The starting design is a 64-residue minibinder of two helices, set against a DUF2141 domain-containing protein from Euryhalocaulis. Helix 1 lies along the target and makes most of the contacts, many of them hydrophobic, while helix 2 touches it more sparingly.

Target sequence: MKKTIAIAAALSALAAPAFAGDIALTINGVQPEGGKVLVSLQTEEQFMTREYAASDMLDGAQAGTLTTTLKDVPAGEYALSILHDANGDWKMDLSEQYLPQEGWAMSGEVKMNRPPQFSDARFTVQEGAQAVSLDMSYPE

Starting binder sequence: SNEEEEKIKKLEEIEISTISIHILKRFVARWKAQGGDPEEVKKYEEKIRKMEEEVEEDVKEVLA

Structure prediction before any mutation:
Amino acid sequence: MKKTIAIAAALSALAAPAFAGDIALTINGVQPEGGKVLVSLQTEEQFMTREYAASDMLDGAQAGTLTTTLKDVPAGEYALSILHDANGDWKMDLSEQYLPQEGWAMSGEVKMNRPPQFSDARFTVQEGAQAVSLDMSYPE
Amino acid sequence: SNEEEEKIKKLEEIEISTISIHILKRFVARWKAQGGDPEEVKKYEEKIRKMEEEVEEDVKEVLA
């Protein structure tokens, strides 16, 4: 009589359920300049780089309020950044006369007496739905 | 296809970089005008230039 006791400690690397949320984003005060309204969602490590957690591109021809939903965002800390790219100009100059004229927004509290800080822009994404409302700022 | 997916991702990275560059420029210009430390301002101006160079190269690759 064979008795085979196979103790398989199968440690399945079950992916723990990821807590994810949806961001219902409202962008207010959009001016009808054409082009696109670009949306960037970034973690601290991605902040002010080319890397991103989520992105969107909205029609820039409408005045007033734009809405979108960033879906299935992993729970964590993020910054939102918005740019109204009216003409898609890739070439830029640091001189003051070429300062970008496009509308923009950032989450949190904008403090322009220092370089942009993730800690000033951050908000928390939790499981479920949450709303974020941002107001566009256009140059004077 | 794999090539189309990579092109789309590169286009998204270009757009994210564009957002970052424009925001950095606005913050740095305002900070400089308010008497920001010249050495720190220069560091950020160099960061912006490097990001612009990367975007310019990526745009050329996408259009090629």
């Amino acid at each position: 009589m064979k008795k085979t006791i196979a103790i398989a400690a199968a440690l399945s690397a079950l992916a723990a359920p990821a807590f994810a949320g949806d961001i219902a984003l409202t962008i207010n005060g959009v001016q009808p300049e054409g082009g696109k309204v670009l949306v960037s969602l970034q973690t601290e490590e991605q902040f002010m780089t080319r890397e991103y957690a989520a992105s969107d591109m909205l029609d820039g021809a409408q005045a007033g309020t734009l809405t979108t939903t960033l879906k299935d965002v992993p729970a964590g800390e993020y910054a939102l950044s918005i740019l109204h790219d009216a003409n898609g100009d890739w070439k830029m100059d640091l001189s003051e006369q070429y300062l970008p004229q496009e509308g923009w927004a950032m989450s949190g509290e904008v403090k322009m007496n220092r370089p942009p800080q993730f800690s000033d822009a951050r908000f928390t994404v939790q499981e479920g739905a949450q709303a974020v409302s941002l107001d566009m700022s256009y140059p004077e | 296809s794999n090539e189309e997916e990579e092109k789309i991702k590169k286009l998204e990275e270009i757009e994210i970089s564009t957002i970052s560059i424009h925001i950095l420029k606005r913050f740095v210009a305002r900070w400089k005008a308010q008497g920001g430390d010249p050495e720190e301002v220069k560091k950020y101006e160099e960061k912006i230039r490097k990001m612009e160079e990367e975007v310019e190269e990526d745009v050329k690759e996408v259009l090629a």

All structures and binding outcomes here are computed predictions, and none has been measured. Each step makes one replacement in the current lead, the best binder up to that point.

## Step 1: W31→Y

What happens to binding of the target when the binder carries W31→Y?

Binding is predicted to improve, and this variant becomes the current lead. On helix 1, tyrosine lies against the same target loop residues as tryptophan did, N113, R114 and P115, while binder F27 gains contact with P115. The smaller ring may let this end of the helix settle better against the loop.

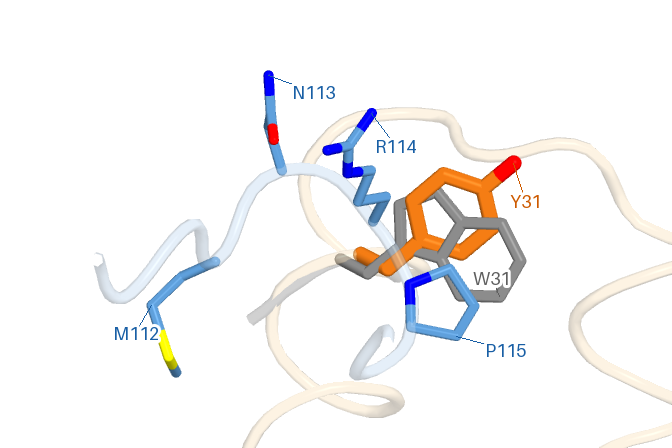
W31→Y beside target N113, R114 and P115, with the old side chain gray, the new one orange and target residues blue. Throughout, dashed lines are the polar contacts of just the one model drawn; only those that persist from model to model count as bonds in the text.

## Step 2: E15→L

Does E15→L make this a better or a worse binder?

A worse one, by prediction. On helix 1, glutamate touches target M57, and leucine adds L38 and W90. Farther along, however, binder H22 and K25 lose their contacts with target M92. The extra hydrophobic packing may come at the expense of fit elsewhere.

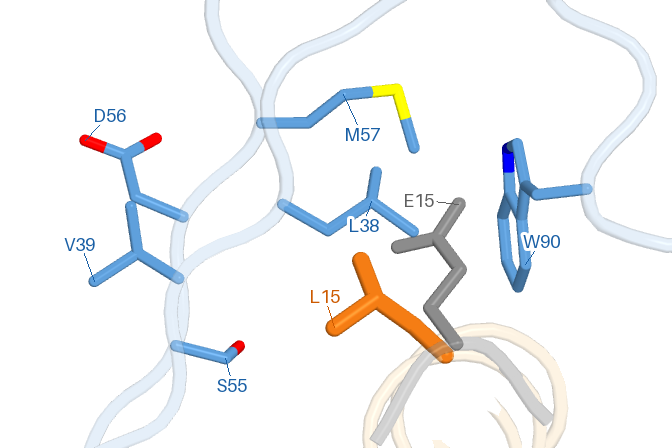
E15→L with target L38, M57 and W90.

## Step 3: E12→A

Would the E12→A variant be preferred over the current lead for engaging the target?

No, the lead is expected to bind better. This helix 1 glutamate rests against target Y52 and forms a hydrogen bond with it. Alanine still touches the tyrosine but has no side-chain oxygen to accept the bond, which may account for part of the loss.

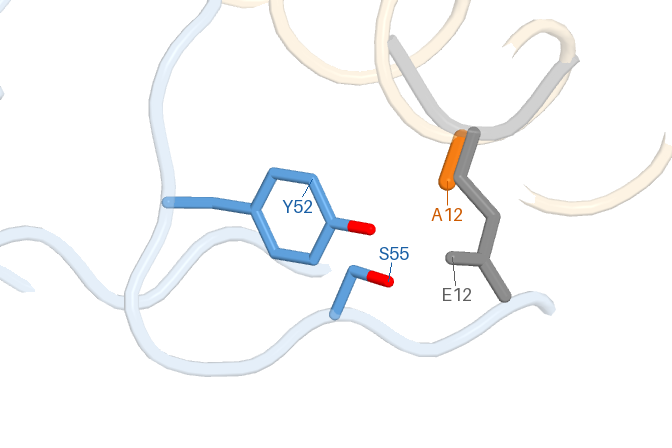
E12→A near target Y52 and S55.

## Step 4: K25→I

How does binding respond to K25→I?

Predicted binding stays level, so the lead keeps its lysine. Isoleucine preserves this helix 1 position's contacts with target M92 and L94 and adds P100, but gives up a hydrogen bond to the M92 backbone. The gain and the loss may roughly cancel.

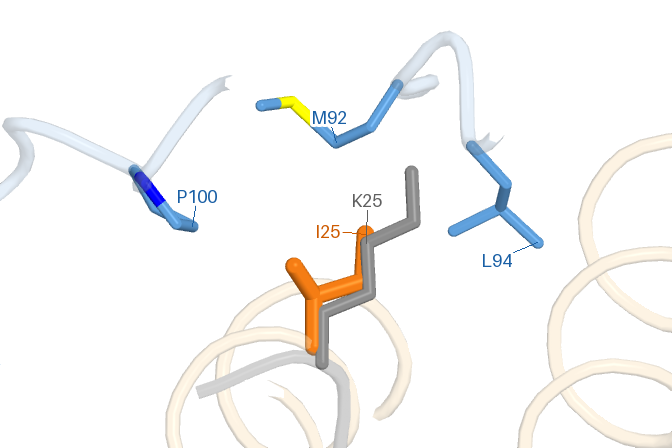
K25→I among target M92, L94 and P100.

## Step 5: E54→M

Is the binder better or worse with E54→M?

Neither; its computed binding is comparable, and the lead stands. The helix 2 glutamate only grazes target R50, whereas methionine lies against it. That closer contact with a flexible, charged side chain appears to be worth little.

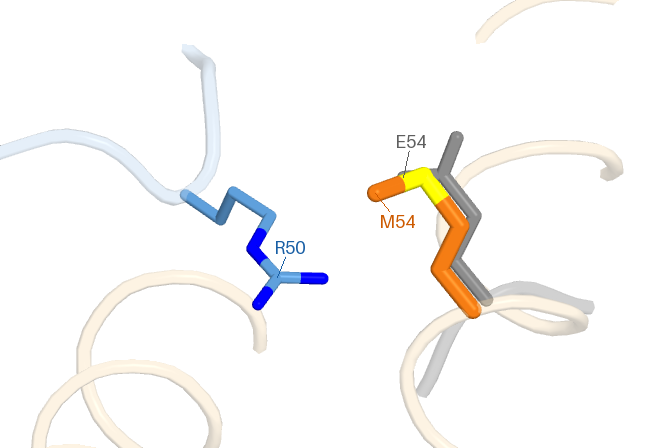
E54→M next to target R50.

## Step 6: E40→Y

Would E40→Y be favored over the current lead?

No, the lead is predicted to bind far better. Glutamate on helix 2 rests against target P115, while tyrosine finds no lasting contact. Binder I23, in the middle of the interface, also loses target M48 and S81. The disturbance seems to spread, though the contacts do not fully explain so large a drop.

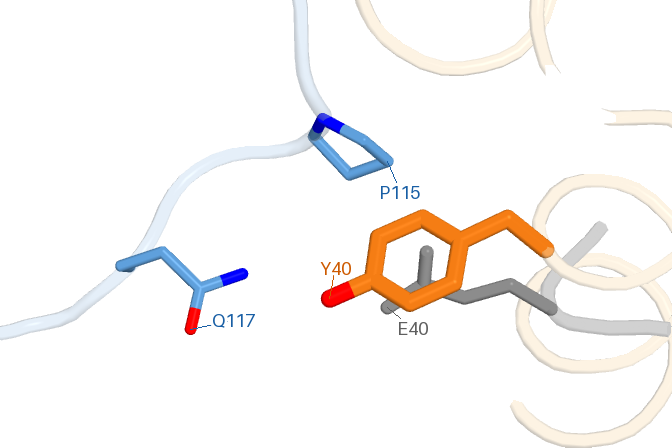
E40→Y with target P115 and Q117.

## Step 7: R26→M

What happens to binding when the binder carries R26→M?

Modelled binding improves, and M26 joins Y31 in the current lead. On helix 1, arginine forms a hydrogen bond to the backbone of target P100 and touches W104 and P139. Methionine keeps only W104, an aromatic partner well suited to its flexible, nonpolar chain.

The binder also shifts, with its E12 leaving target Y52 for M57. The benefit may come from this new seating as much as from the local chemistry.

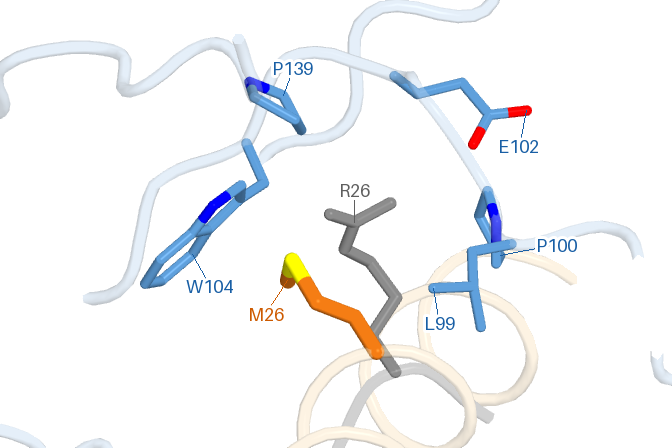
R26→M with target P100, W104 and P139.

## Step 8: E61→Y

Does E61→Y yield a better or a worse binder?

A worse binder is predicted. Glutamate, late in helix 2, merely brushes target K2, and tyrosine has no stable partner. Yet the binder moves, and its E12 and I16 both lose target M57. That movement may be the cost, although the local contacts do not show what causes it.

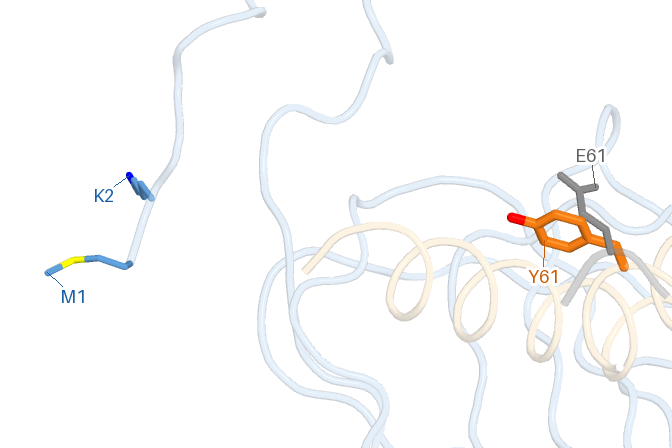
E61→Y with target M1 and K2.

## Step 9: E12→Q

Would the E12→Q variant engage the target better than the current lead?

No, computed binding favors the lead. Glutamine is about the size of glutamate but uncharged, and it trades target M57 for a hydrogen bond with Y52. As the binder shifts, its I16 loses target M57 and its S17 loses a hydrogen bond to target R50. The new bond apparently does not repay those losses.

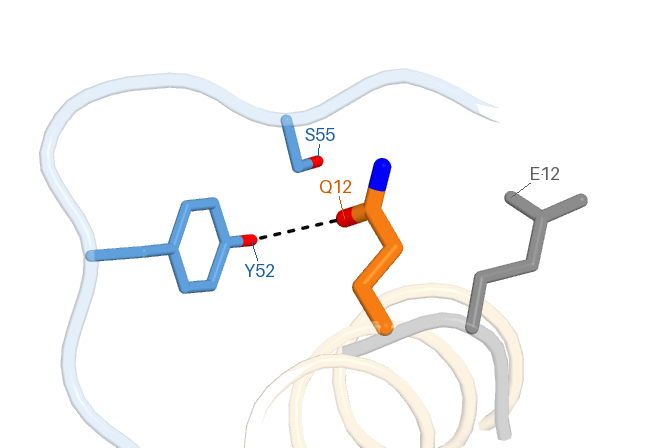
E12→Q near target Y52 and S55, with the old binder laid onto the new pose.

## Step 10: H22→L

What does H22→L do to binding?

It is expected to stay level, and the lead is unchanged. Histidine on helix 1 touches target L83 and M92 and forms a hydrogen bond with E102. Leucine retains only L83, while binder M26 picks up target P100. The hydrogen bond thus seems dispensable when a nonpolar side chain fills the space.

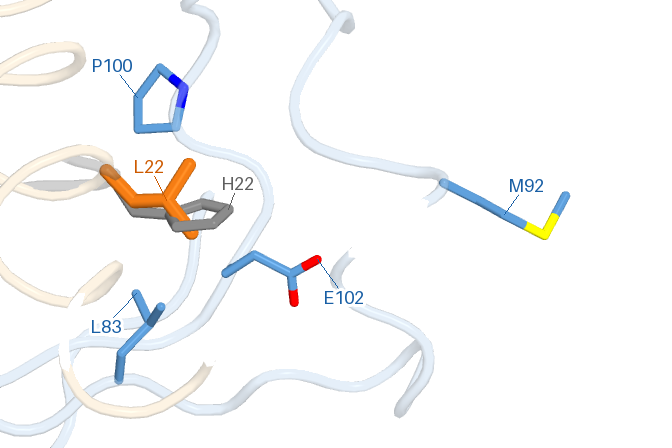
H22→L with target L83, M92, P100 and E102.

## Step 11: S20→L

Does S20→L turn this into a better or a worse binder?

A far worse one, according to the prediction. Serine, midway along helix 1, sits against target M48 and forms hydrogen bonds with Q42 and the T49 backbone. Leucine touches target F47 and M48 but makes neither bond, and binder I23 and L24 lose target M48 and P116, respectively. Its bulk probably crowds a tight site and loosens the neighboring packing.

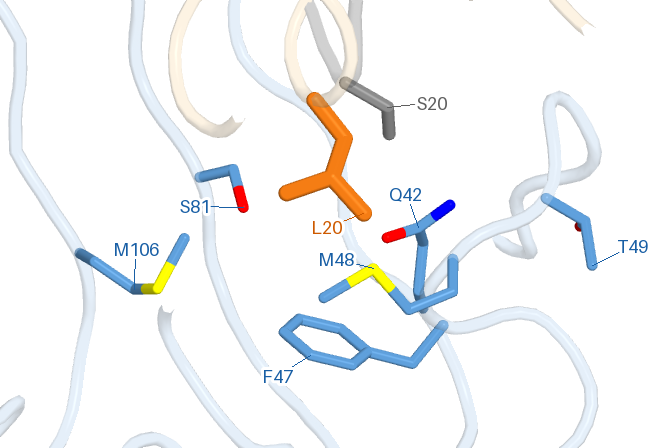
S20→L among target Q42, F47, M48 and T49.

## Step 12: E15→A

Is the E15→A variant preferable to the current lead?

No, the lead has the better predicted binding. Glutamate now lies against target L38, M57 and W90, close to the negatively charged D85. Alanine removes that possible repulsion but scarcely reaches L38 and M57, and binder E12 and I16 lose M57 too. The longer side chain's packing seems to outweigh any charge penalty.

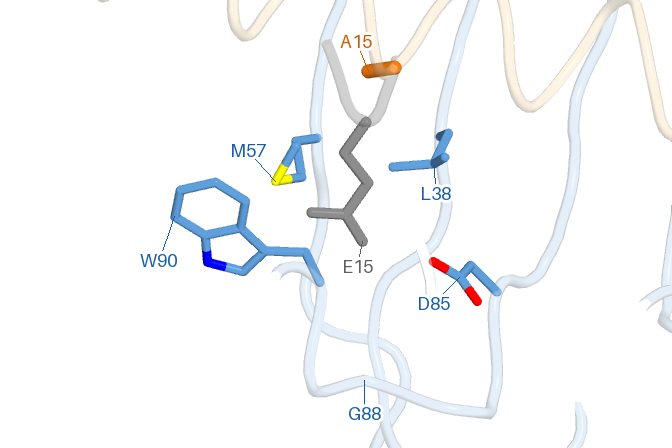
E15→A with target L38, M57, D85 and W90.

## Step 13: E61→L

What becomes of binding with E61→L?

It is computed to stay about the same, so the replacement is not kept. The faint contact with target K2 disappears, and leucine makes no lasting one of its own. This suggests that the earlier setback here has more to do with tyrosine than with losing glutamate.

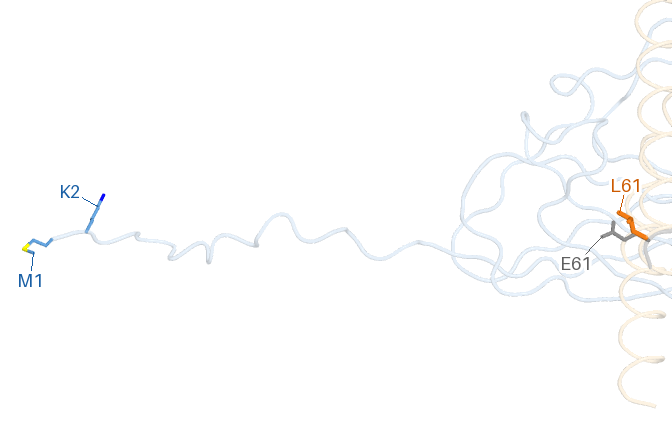
E61→L with target M1 and K2.

## Step 14: E15→R

Is a binder with E15→R better or worse?

Worse, in the model. Reversing the charge near target D85 looks attractive, but arginine forms no salt bridge with it. It keeps target L38 and M57, leaves W90, touches D56 and makes a hydrogen bond to S55. Binder L11 also loses target W90, and binder E12 and I16 lose target M57, so disrupted packing is a plausible cause.

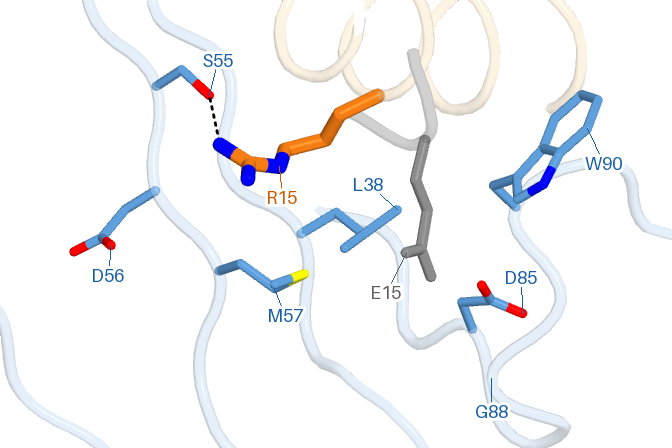
E15→R with target L38, S55, D56, M57, D85 and W90.

## Step 15: S20→P

Would S20→P be preferred over the current lead?

No; neither is predicted to bind better. Proline gives up serine's hydrogen bonds but fits against target M48 and T49, with no evident net cost despite its tendency to strain helices. Set beside the leucine result, this suggests that compactness matters more here than hydrogen bonding.

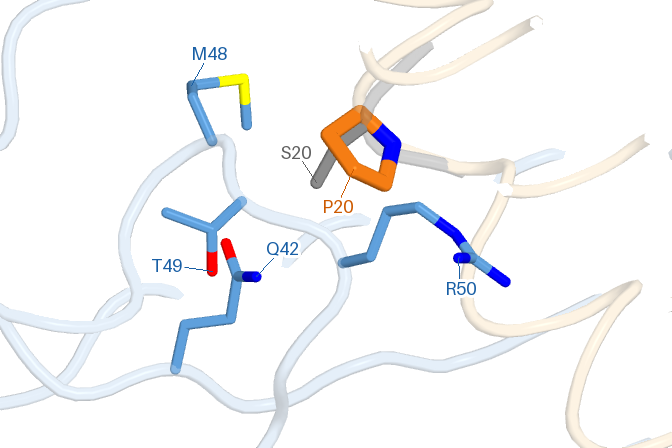
S20→P beside target Q42, M48 and T49.

## Step 16: L24→K

How does binding change when the binder carries L24→K?

It is predicted to deteriorate. Leucine on helix 1 spans target M48 and P116, whereas lysine holds only M48. Binder K47 also loses its hydrogen bond to the backbone of that methionine. A charged side chain is probably a poor match for this nonpolar patch.

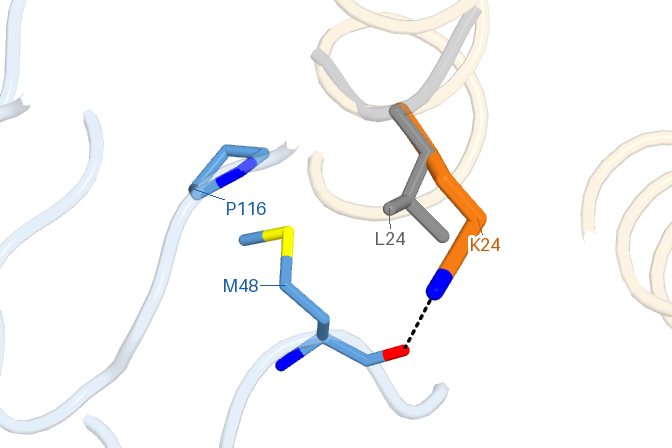
L24→K with target M48 and P116.

## Step 17: E13→V

Does E13→V leave the binder better or worse?

Its expected binding is worse. Valine touches target R50, but the hydrogen bond from this position's backbone to target Y52 is gone, and binder E12 and I16 come away from target M57. Valine branches close to the backbone and favors helices less than glutamate does, so it may alter how this part of helix 1 sits.

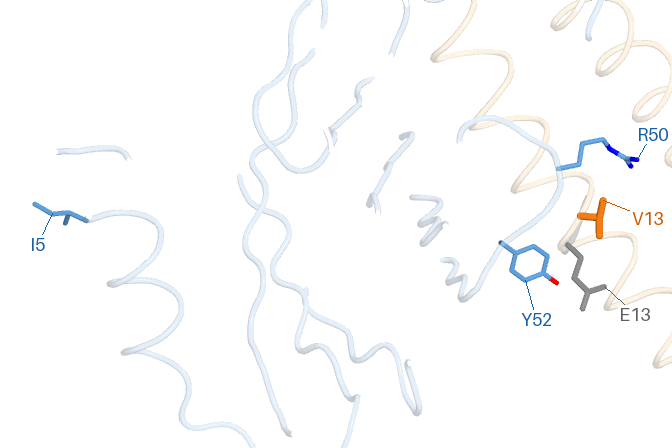
E13→V with target I5, R50 and Y52.

## Step 18: E12→A with M26 present

Would E12→A be preferred over the current lead, now that the lead carries M26?

No, the lead is again predicted to bind better. Alanine touches target Y52 in place of M57, binder I16 also loses M57, and binder S17 loses its bond to target R50. This time glutamate has no hydrogen bond with Y52 to give up, so its value may lie more generally in positioning the helix.

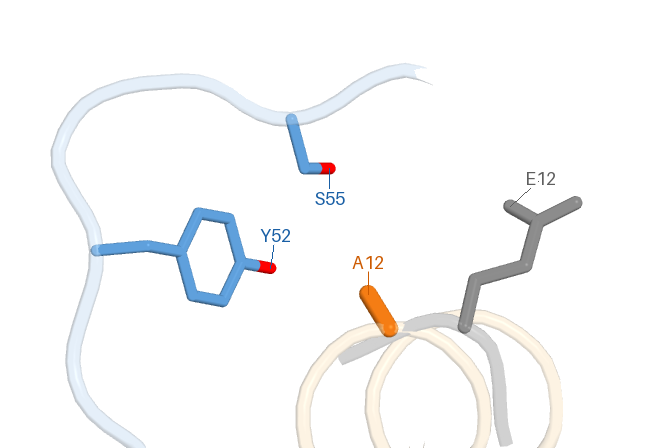
E12→A near target Y52 and S55, with the old binder overlaid on the new pose.

## Step 19: V55→A

What happens to binding with V55→A?

Modelled binding stays level, and the lead keeps valine. Alanine on helix 2 still touches target R50 and adds M92, while binder E54 loses its salt bridge to R50. Neither that bridge nor valine's extra bulk appears essential.

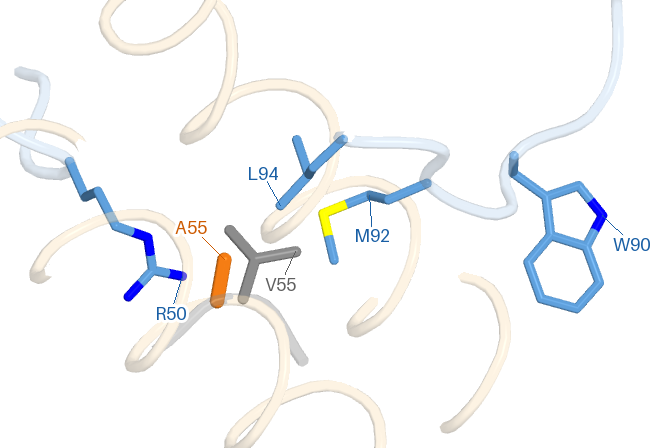
V55→A with target R50, W90, M92 and L94.

## The resulting design

The best design overall carries W31→Y/R26→M and is predicted to bind far better than the start, with a confidently modelled interface.

Final binder sequence: SNEEEEKIKKLEEIEISTISIHILKMFVARYKAQGGDPEEVKKYEEKIRKMEEEVEEDVKEVLA

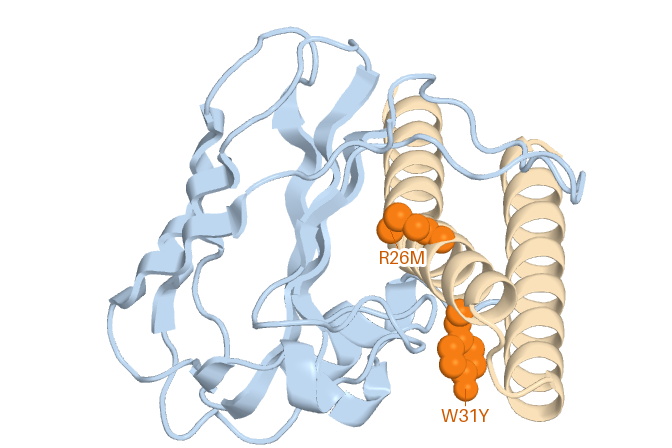
The final complex, with the target pale blue, the binder pale orange and the side chains that differ from the start as orange spheres.

## What does this target want from a binder?

The predictions favor a largely hydrophobic face on helix 1. Binder I19 lies against target L38 and L83, binder I23 against target M48 and M106, and binder F27 against target W104 and the loop around P115, though none of these binder positions is tested by replacement. Beside them, the models prefer methionine to arginine at binder position 26, tyrosine to tryptophan at 31, and leucine to lysine at 24. Position 20 appears to need a compact side chain such as serine or proline.

Earlier in that helix, the predictions favor keeping glutamate at 12, 13 and 15, with binder E12, E15 and I16 gathered against target M57. Helix 2 adds support around target R50 and W90. Binder positions 22, 25, 54 and 55 each tolerate the one replacement tried, without a predicted gain.

The replacements most worth avoiding are leucine at binder position 20 and tyrosine at 40, which bring the largest predicted losses. Tyrosine at 61 is also unfavorable, although leucine there is tolerated. An added local contact is no assurance of better predicted binding, since it can come with lost packing elsewhere along helix 1.